The target was an acyltransferase from Bacillota.

Target sequence: MTVEPEGKVIIGKNCFFNHHCSLTSLKNIYIGDDCIFGENVKIYDHNHNIDKKSIIFRKQGYNIASVIIGNNCWIGSNVTILPGVCIGNNVVIGAGSIITKNISDNTMLIQKKINFQKLI

Starting minibinder sequence: MRELIVELPAVDGSEARMLVRLQEDEDPSRGNLVVVDFLSPLEILDGDRPVIRLRVGDYLIRIENTEEALIVELYRLRQ

Computed backbone of the complex, before any changes:
């Protein structure tokens, strides 16, 4: 009989998570020390594959890549962190951001939204 | 769906709750998800809680609050 590891979530000390945060893991989600998370922060280390045509999404499996968050980060409310993202130390992420790329140490990231409208 | 509610100290001195659950996937190409949901505001402090182990069918959920980290792990038991 053998034991095979699946998902793992590691959270450092002195981290604060506000209401409705969720960490969903198939591989690894690592969070360092002294991080603050606003409400409704979502972290995923997996997404469904979409590479195979004519196969429904649920049958295509996952793209899986660990998520790493360093120390002393402030993650705003309603932030989503996607697979494979590495966030360094001392990072501030503005509320409502969707994080698809790595963020270097000592960075503040704020995403602005642009609306498009069309009469039909 | 199988779930475990883990109570940890809150910032205000009350108890906060963390939900750890197994989410099964219909696709056999990958295993099941471990989900950690924060039902109320929660601060991760140094803990002395014992290791929690919960068996769900062929899976084991292990929760340990060490001096260095809170660790939530999902294992598959193979026979």
């Amino acid at each position: 009989m053998t034991v095979e590891p699946e998902g793992k979530v590691i959270i450092g000390k002195n981290c604060f998570f506000n209401h409705h945060c969720s960490l969903t893991s198939l591989k690894n989600i690592y969070i360092g020390d002294d991080c603050i998370f606003g409400e409704n922060v979502k972290i995923y280390d997996h997404n469904h594959n979409i590479d195979k045509k004519s196969i429904i999404f649920r049958k295509q499996g996952y793209n899986i890549a660990s998520v790493i968050i360093g120390n002393n980060c402030w993650i705003g409310s309603n932030v989503t962190i996607l697979p494979g993202v590495c966030i360094g130390n001392n990072v501030v992420i503005g509320a409502g951001s969707i994080i698809t790329k790595n963020i270097s140490d000592n960075t503040m990231l704020i995403q602005k939204k642009i609306n498009f409208q069309k009469l039909i | 769906m199988r779930e475990l509610i883990v109570e940890l100290p809150a910032v205000d001195g009350s108890e906060a709750r963390m939900l750890v659950r197994l989410q099964e996937d219909e696709d056999p190409s990958r295993g099941n998800l471990v989900v950690v949901d924060f039902l109320s505001p929660l601060e991760i402090l140094d803990g002395d809680r014992p290791v929690i182990r919960l068996r769900v069918g062929d899976y084991l959920i292990r929760i340990e609050n060490t001096e260095e980290a809170l660790i939530v792990e999902l294992y598959r038991l193979r026979q």

All structures and effects on binding were computational predictions, not measurements.

## Variant 1: Leu33Arg

Leu33Arg, in binder strand 3, was predicted to improve binding. Arginine kept leucine's packing against target Thr24, Leu26 and His46, reached Tyr62, and formed hydrogen bonds with His46 and Tyr62. Its long aliphatic stem and polar tip probably suited this partly hydrophobic, partly polar patch. The variant became the parent for the next substitutions.

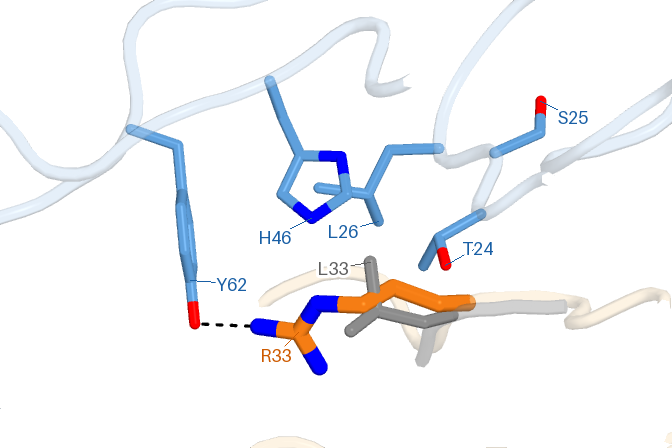
Leu33Arg, with the old side chain gray, the new one orange, and target Thr24, Ser25, Leu26, His46 and Tyr62 blue. Throughout, dashed lines are the polar contacts of just the one model drawn; the description keeps to bonds found in a majority of the models.

## Variant 2: Val34Leu and Glu43Arg

Together, Val34Leu and Glu43Arg improved predicted binding. In strand 3, Leu34 preserved the backbone hydrogen bond to target Ser25 and extended its packing from Gly7 to Lys8. At loop position 43, where glutamate had only rested against target Asn14, arginine hydrogen-bonded to that residue and reached Phe16. Either substitution could have supplied the gain, and both were carried forward.

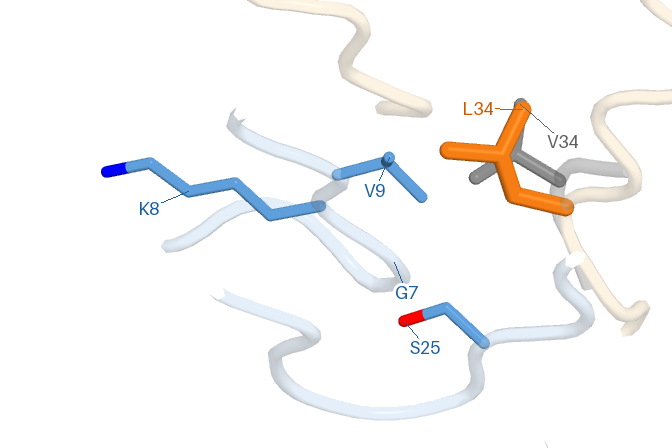
Val34Leu beside target Gly7, Lys8, Val9 and Ser25.

## Variant 3: Leu45Gly

The loop substitution Leu45Gly was predicted to impair binding and was not kept. Position 45 lost its backbone hydrogen bond to target Lys13, although binder Glu68 gained one. Glycine may have made the loop too flexible to hold its place.

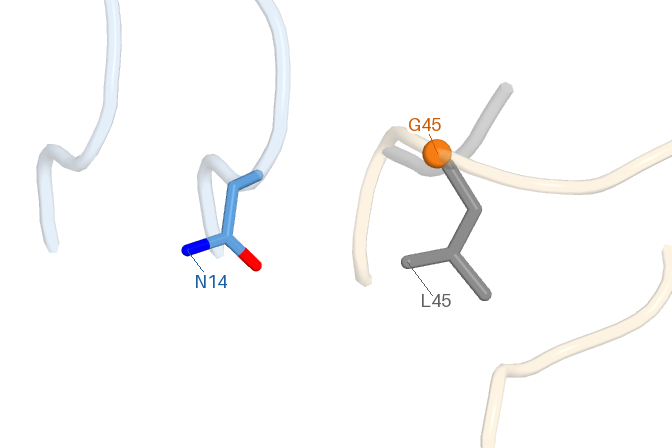
Leu45Gly near target Asn14.

## Variant 4: Asp25Phe

Asp25Phe left predicted binding about the same. This loop position gave up a hydrogen bond to target Tyr62 while staying against it and reaching Leu26. The added hydrophobic contact may have offset the polar loss. The parent kept Asp25.

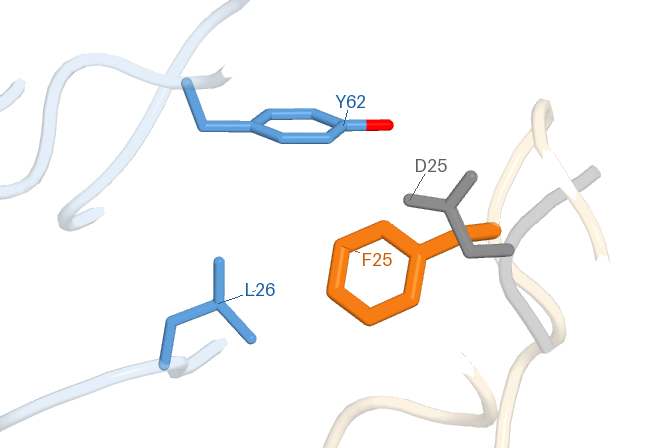
Asp25Phe with target Leu26 and Tyr62.

## Variant 5: Gly31Pro and Leu42Ala

Binding was predicted to improve with the loop substitutions Gly31Pro and Leu42Ala. Glycine had only grazed the target, whereas proline settled against its Leu26 and Tyr62 and may have stiffened the loop. Ala42 retained the backbone hydrogen bond to target Phe17, which did not require a large side chain. Both entered the parent, with their separate contributions unresolved.

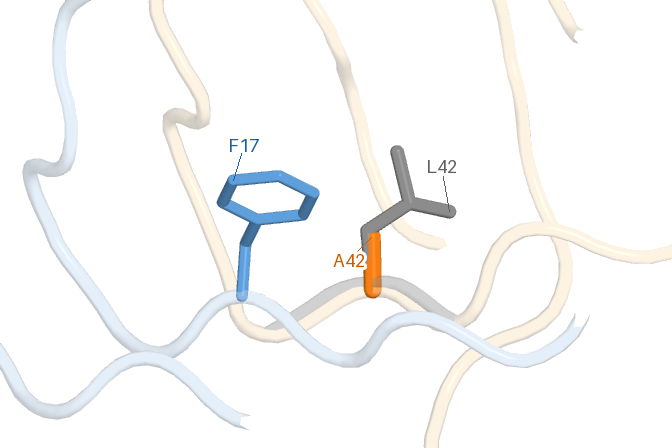
Leu42Ala next to target Phe17.

## Variant 6: Arg33Gln and Phe38Met

Combining Arg33Gln and Phe38Met in strand 3 impaired predicted binding, and neither was retained. Glutamine reproduced arginine's contacts. Methionine stayed against target Phe17 and Cys21 but lost Ile11 and Leu23. Poorer filling of this hydrophobic patch was a plausible cause, although removing the charge at position 33 could also have mattered.

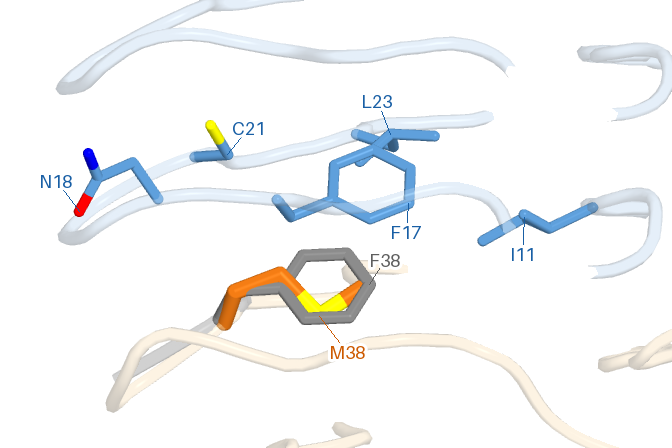
Phe38Met among target Ile11, Phe17, Asn18, Cys21 and Leu23.

## Variant 7: Tyr75Gly and Leu77Phe

Tyr75Gly with Leu77Phe made little difference to predicted binding. Removing the strand 6 tyrosine left only glancing contact with target Val3, Glu4 and Pro5, while phenylalanine brought the previously unengaged loop position 77 against target Met1 and Val3. Loss and gain may have cancelled. The parent was unchanged.

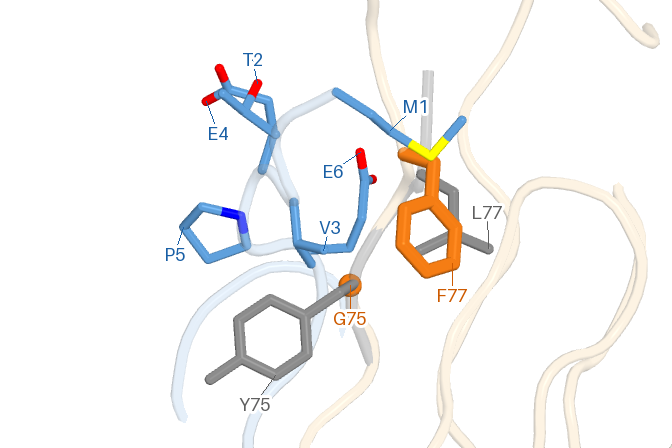
Tyr75Gly and Leu77Phe along target Met1 through Glu6.

## Variant 8: Arg30Glu and Leu60Thr

Predicted binding held steady with Arg30Glu and Leu60Thr, which were not adopted. The loop arginine had hydrogen-bonded to target His48 and the backbones of Arg58, Lys59 and Gln60, whereas glutamate merely lay against Tyr62. Position 60, in binder strand 5, made no lasting target contact in either form. The contacts did not explain why these losses were tolerated.

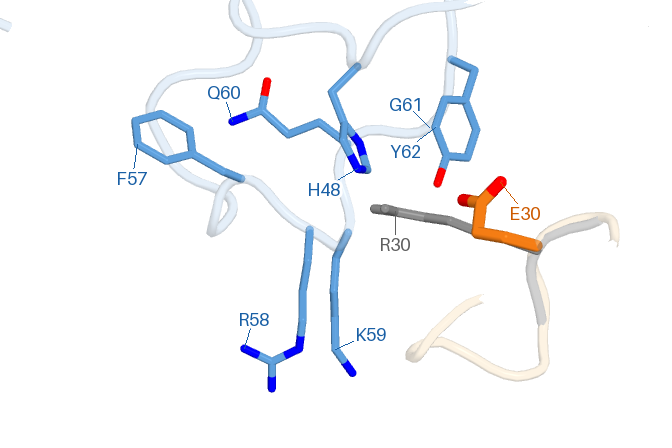
Arg30Glu with target His48 and Phe57 through Tyr62.

## Variant 9: Val36Phe

Val36Phe, in strand 3, was predicted to impair binding. Valine had packed against target Val9, and the ring additionally reached Ile11 and Leu23. However, binder Phe38 lost contact with target Ile11, and binder Ile44 with target Cys15, suggesting that the extra bulk disturbed neighboring packing. Valine was retained.

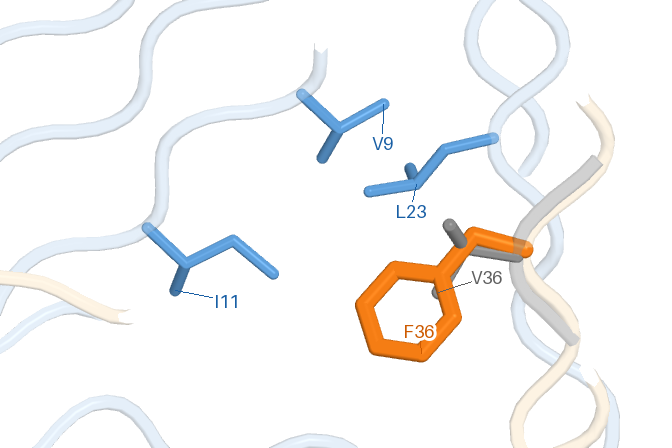
Val36Phe beside target Val9, Ile11 and Leu23.

## Variant 10: Arg78Met

Arg78Met had no appreciable effect on predicted binding and was set aside. Neither side chain engaged the target consistently from the binder's C-terminal loop, which probably made the charge there unimportant.

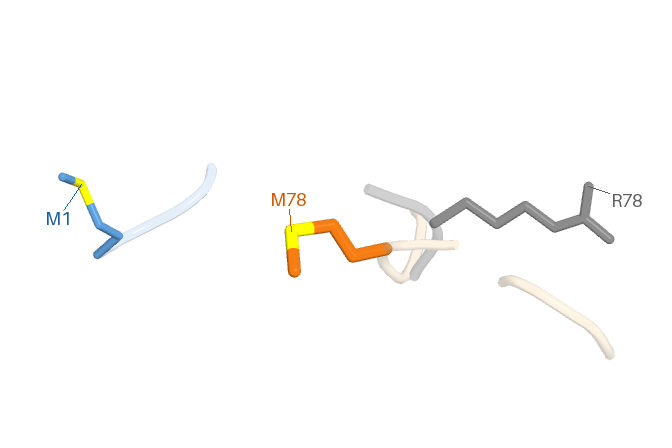
Arg78Met near target Met1.

## Variant 11: Glu26Phe

With Glu26Phe, predicted binding stayed close to the parent's. The loop glutamate had only brushed target Arg58, while phenylalanine packed against both Arg58 and His48. Nearby, binder Arg30 and Pro31 each gave up contacts, possibly offsetting the gain. The substitution was not carried forward.

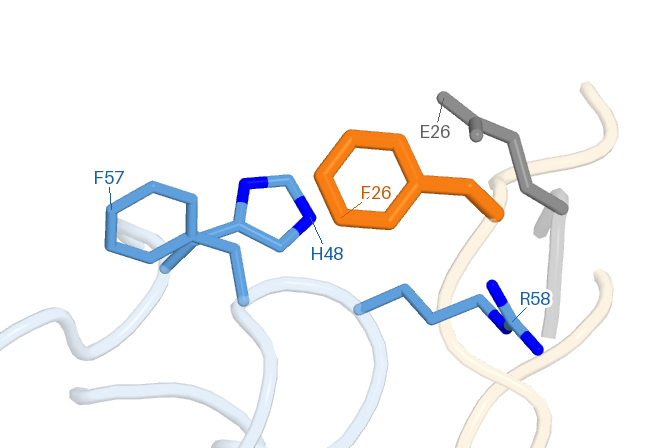
Glu26Phe with target His48, Phe57 and Arg58.

## Variant 12: Val35Leu

Val35Leu, in strand 3, was predicted to be roughly neutral. Despite its greater size, leucine made less contact with target Thr24, and binder Asp37 lost its hydrogen bond to target Ser22. Neither interaction appeared decisive, and Val35 remained.

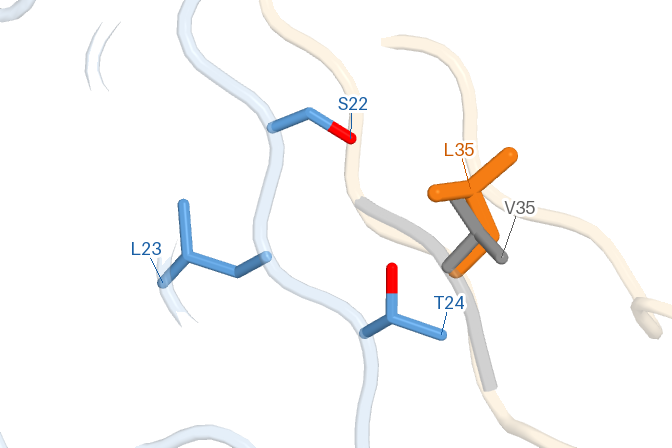
Val35Leu alongside target Ser22, Leu23 and Thr24.

## Variant 13: Val36Tyr and Leu77Val

Val36Tyr with Leu77Val was predicted to impair binding severely, and both were discarded. Tyr36 added packing against target Leu23, and Val77 reached target Met1. Meanwhile, binder Leu34 lost target Gly7 and Lys8, and binder Phe38 lost target Ile11. The resemblance to Val36Phe suggested crowding at position 36, perhaps worsened by a hydroxyl in hydrophobic surroundings, but a contribution from Leu77Val could not be excluded.

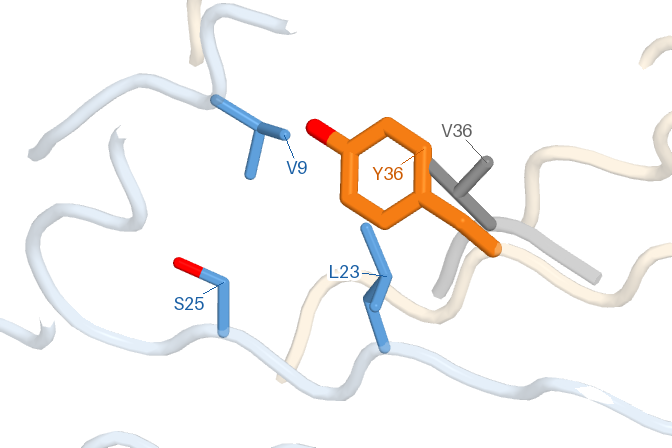
Val36Tyr beside target Val9, Leu23 and Ser25.

## Variant 14: Ser40Glu and Leu77Asp

Introducing Ser40Glu and Leu77Asp scarcely altered predicted binding. Position 40 stayed at the fringe of target Phe17 and His19, and position 77 remained unengaged. Both new loop charges probably faced solvent. Neither was kept.

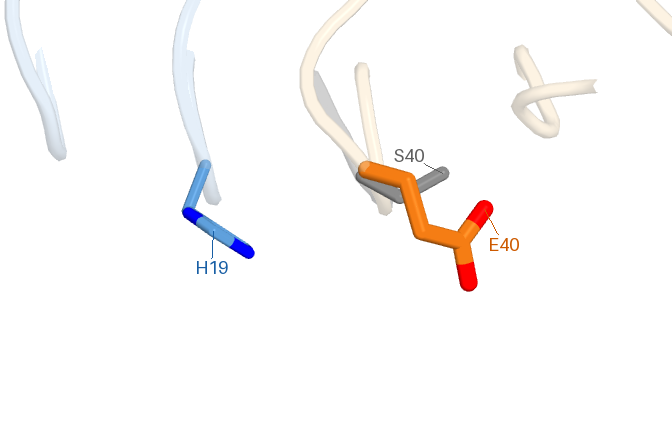
Ser40Glu near target His19.

## Variant 15: Arg76Asn

No clear change in binding was predicted for Arg76Asn, in strand 6. Asparagine maintained the packing against target Glu6 and added a hydrogen bond, perhaps compensating for the loss of positive charge beside that acid. The parent kept arginine.

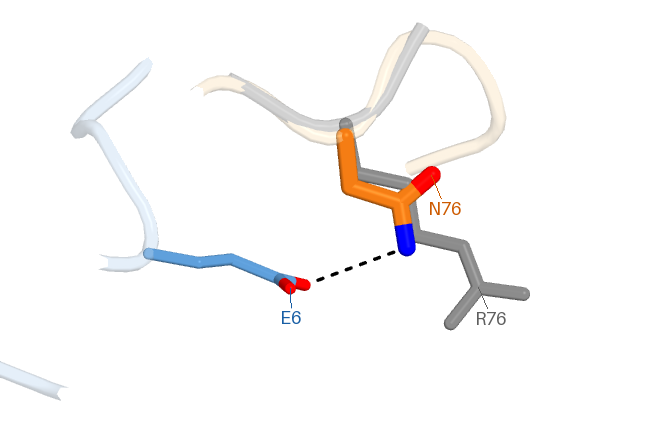
Arg76Asn next to target Glu6.

## Variant 16: Asp46Asn

Asp46Asn was predicted to improve binding and was adopted. The loop aspartate had made only marginal contact with target Lys13, whereas asparagine packed against it and hydrogen-bonded to the Asn14 backbone. Unlike a carboxylate, an amide can donate a hydrogen bond, which may explain the preference. Nearby, binder Arg43 regained contacts with target Asn14 and Phe16, while binder Ile44 lost some with target Asn14 and Cys15.

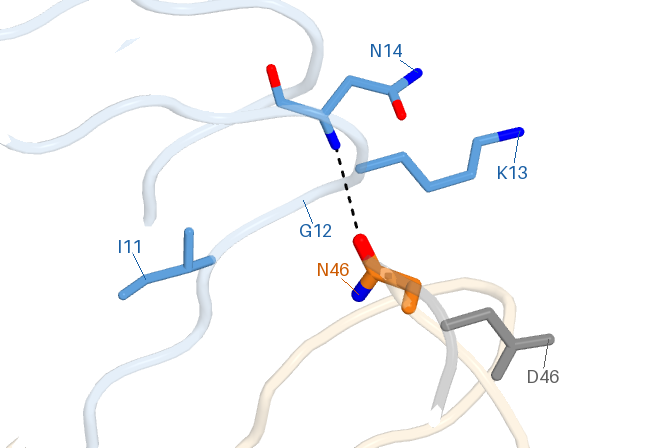
Asp46Asn with target Ile11, Gly12, Lys13 and Asn14.

## Variant 17: Tyr75Phe

Tyr75Phe left predicted binding essentially unchanged and was not kept. The strand 6 ring remained against target Pro5 and exchanged contact with Glu4 for Val3, suggesting that the hydroxyl contributed little.

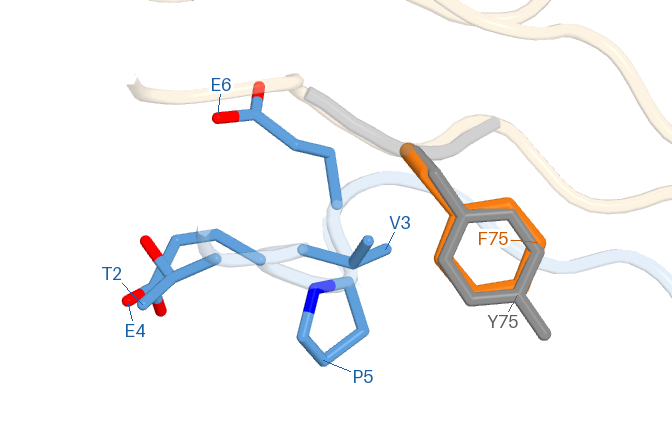
Tyr75Phe along target Thr2 through Glu6.

## Final design and target preferences

Variant 16 was the best design, combining Gly31Pro, Leu33Arg, Val34Leu, Leu42Ala, Glu43Arg and Asp46Asn. It was predicted to bind far better than the starting design, and its interface was modelled with confidence.

Final sequence: MRELIVELPAVDGSEARMLVRLQEDEDPSRPNRLVVDFLSPARILNGDRPVIRLRVGDYLIRIENTEEALIVELYRLRQ

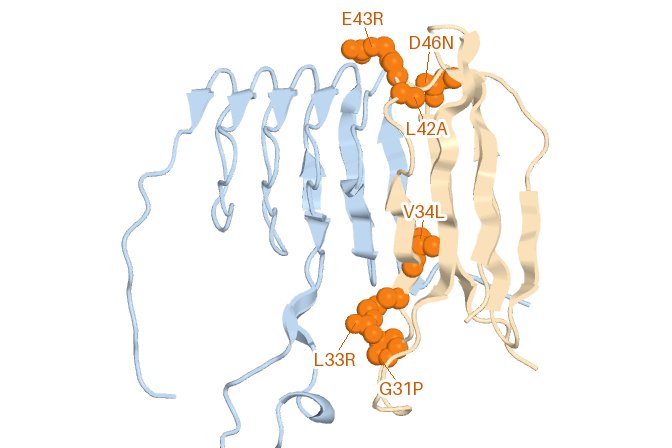
The final complex, with the target pale blue, the binder pale orange, and side chains differing from the start as orange spheres.

The predictions favored a binder that paired with the target backbone through strand 3, strand 6 and the loop at positions 42 to 44. Strand 3 was best served by a long, polar-tipped arginine at 33, a compact valine at 36 and, probably, an aromatic ring at 38 against target Ile11, Phe17, Cys21 and Leu23. At binder position 46, a neutral amide was preferred to an acid. Leu34 with Arg43, and Pro31 with Ala42, were favored as pairs.

The substitutions tried at binder positions 25, 26, 30, 35, 40, 60 and 75 to 78 offered no clear predicted gain, even when they added contacts. The features to avoid were glycine at 45 and bulky aromatic side chains at 36, where extra contact came with lost packing nearby.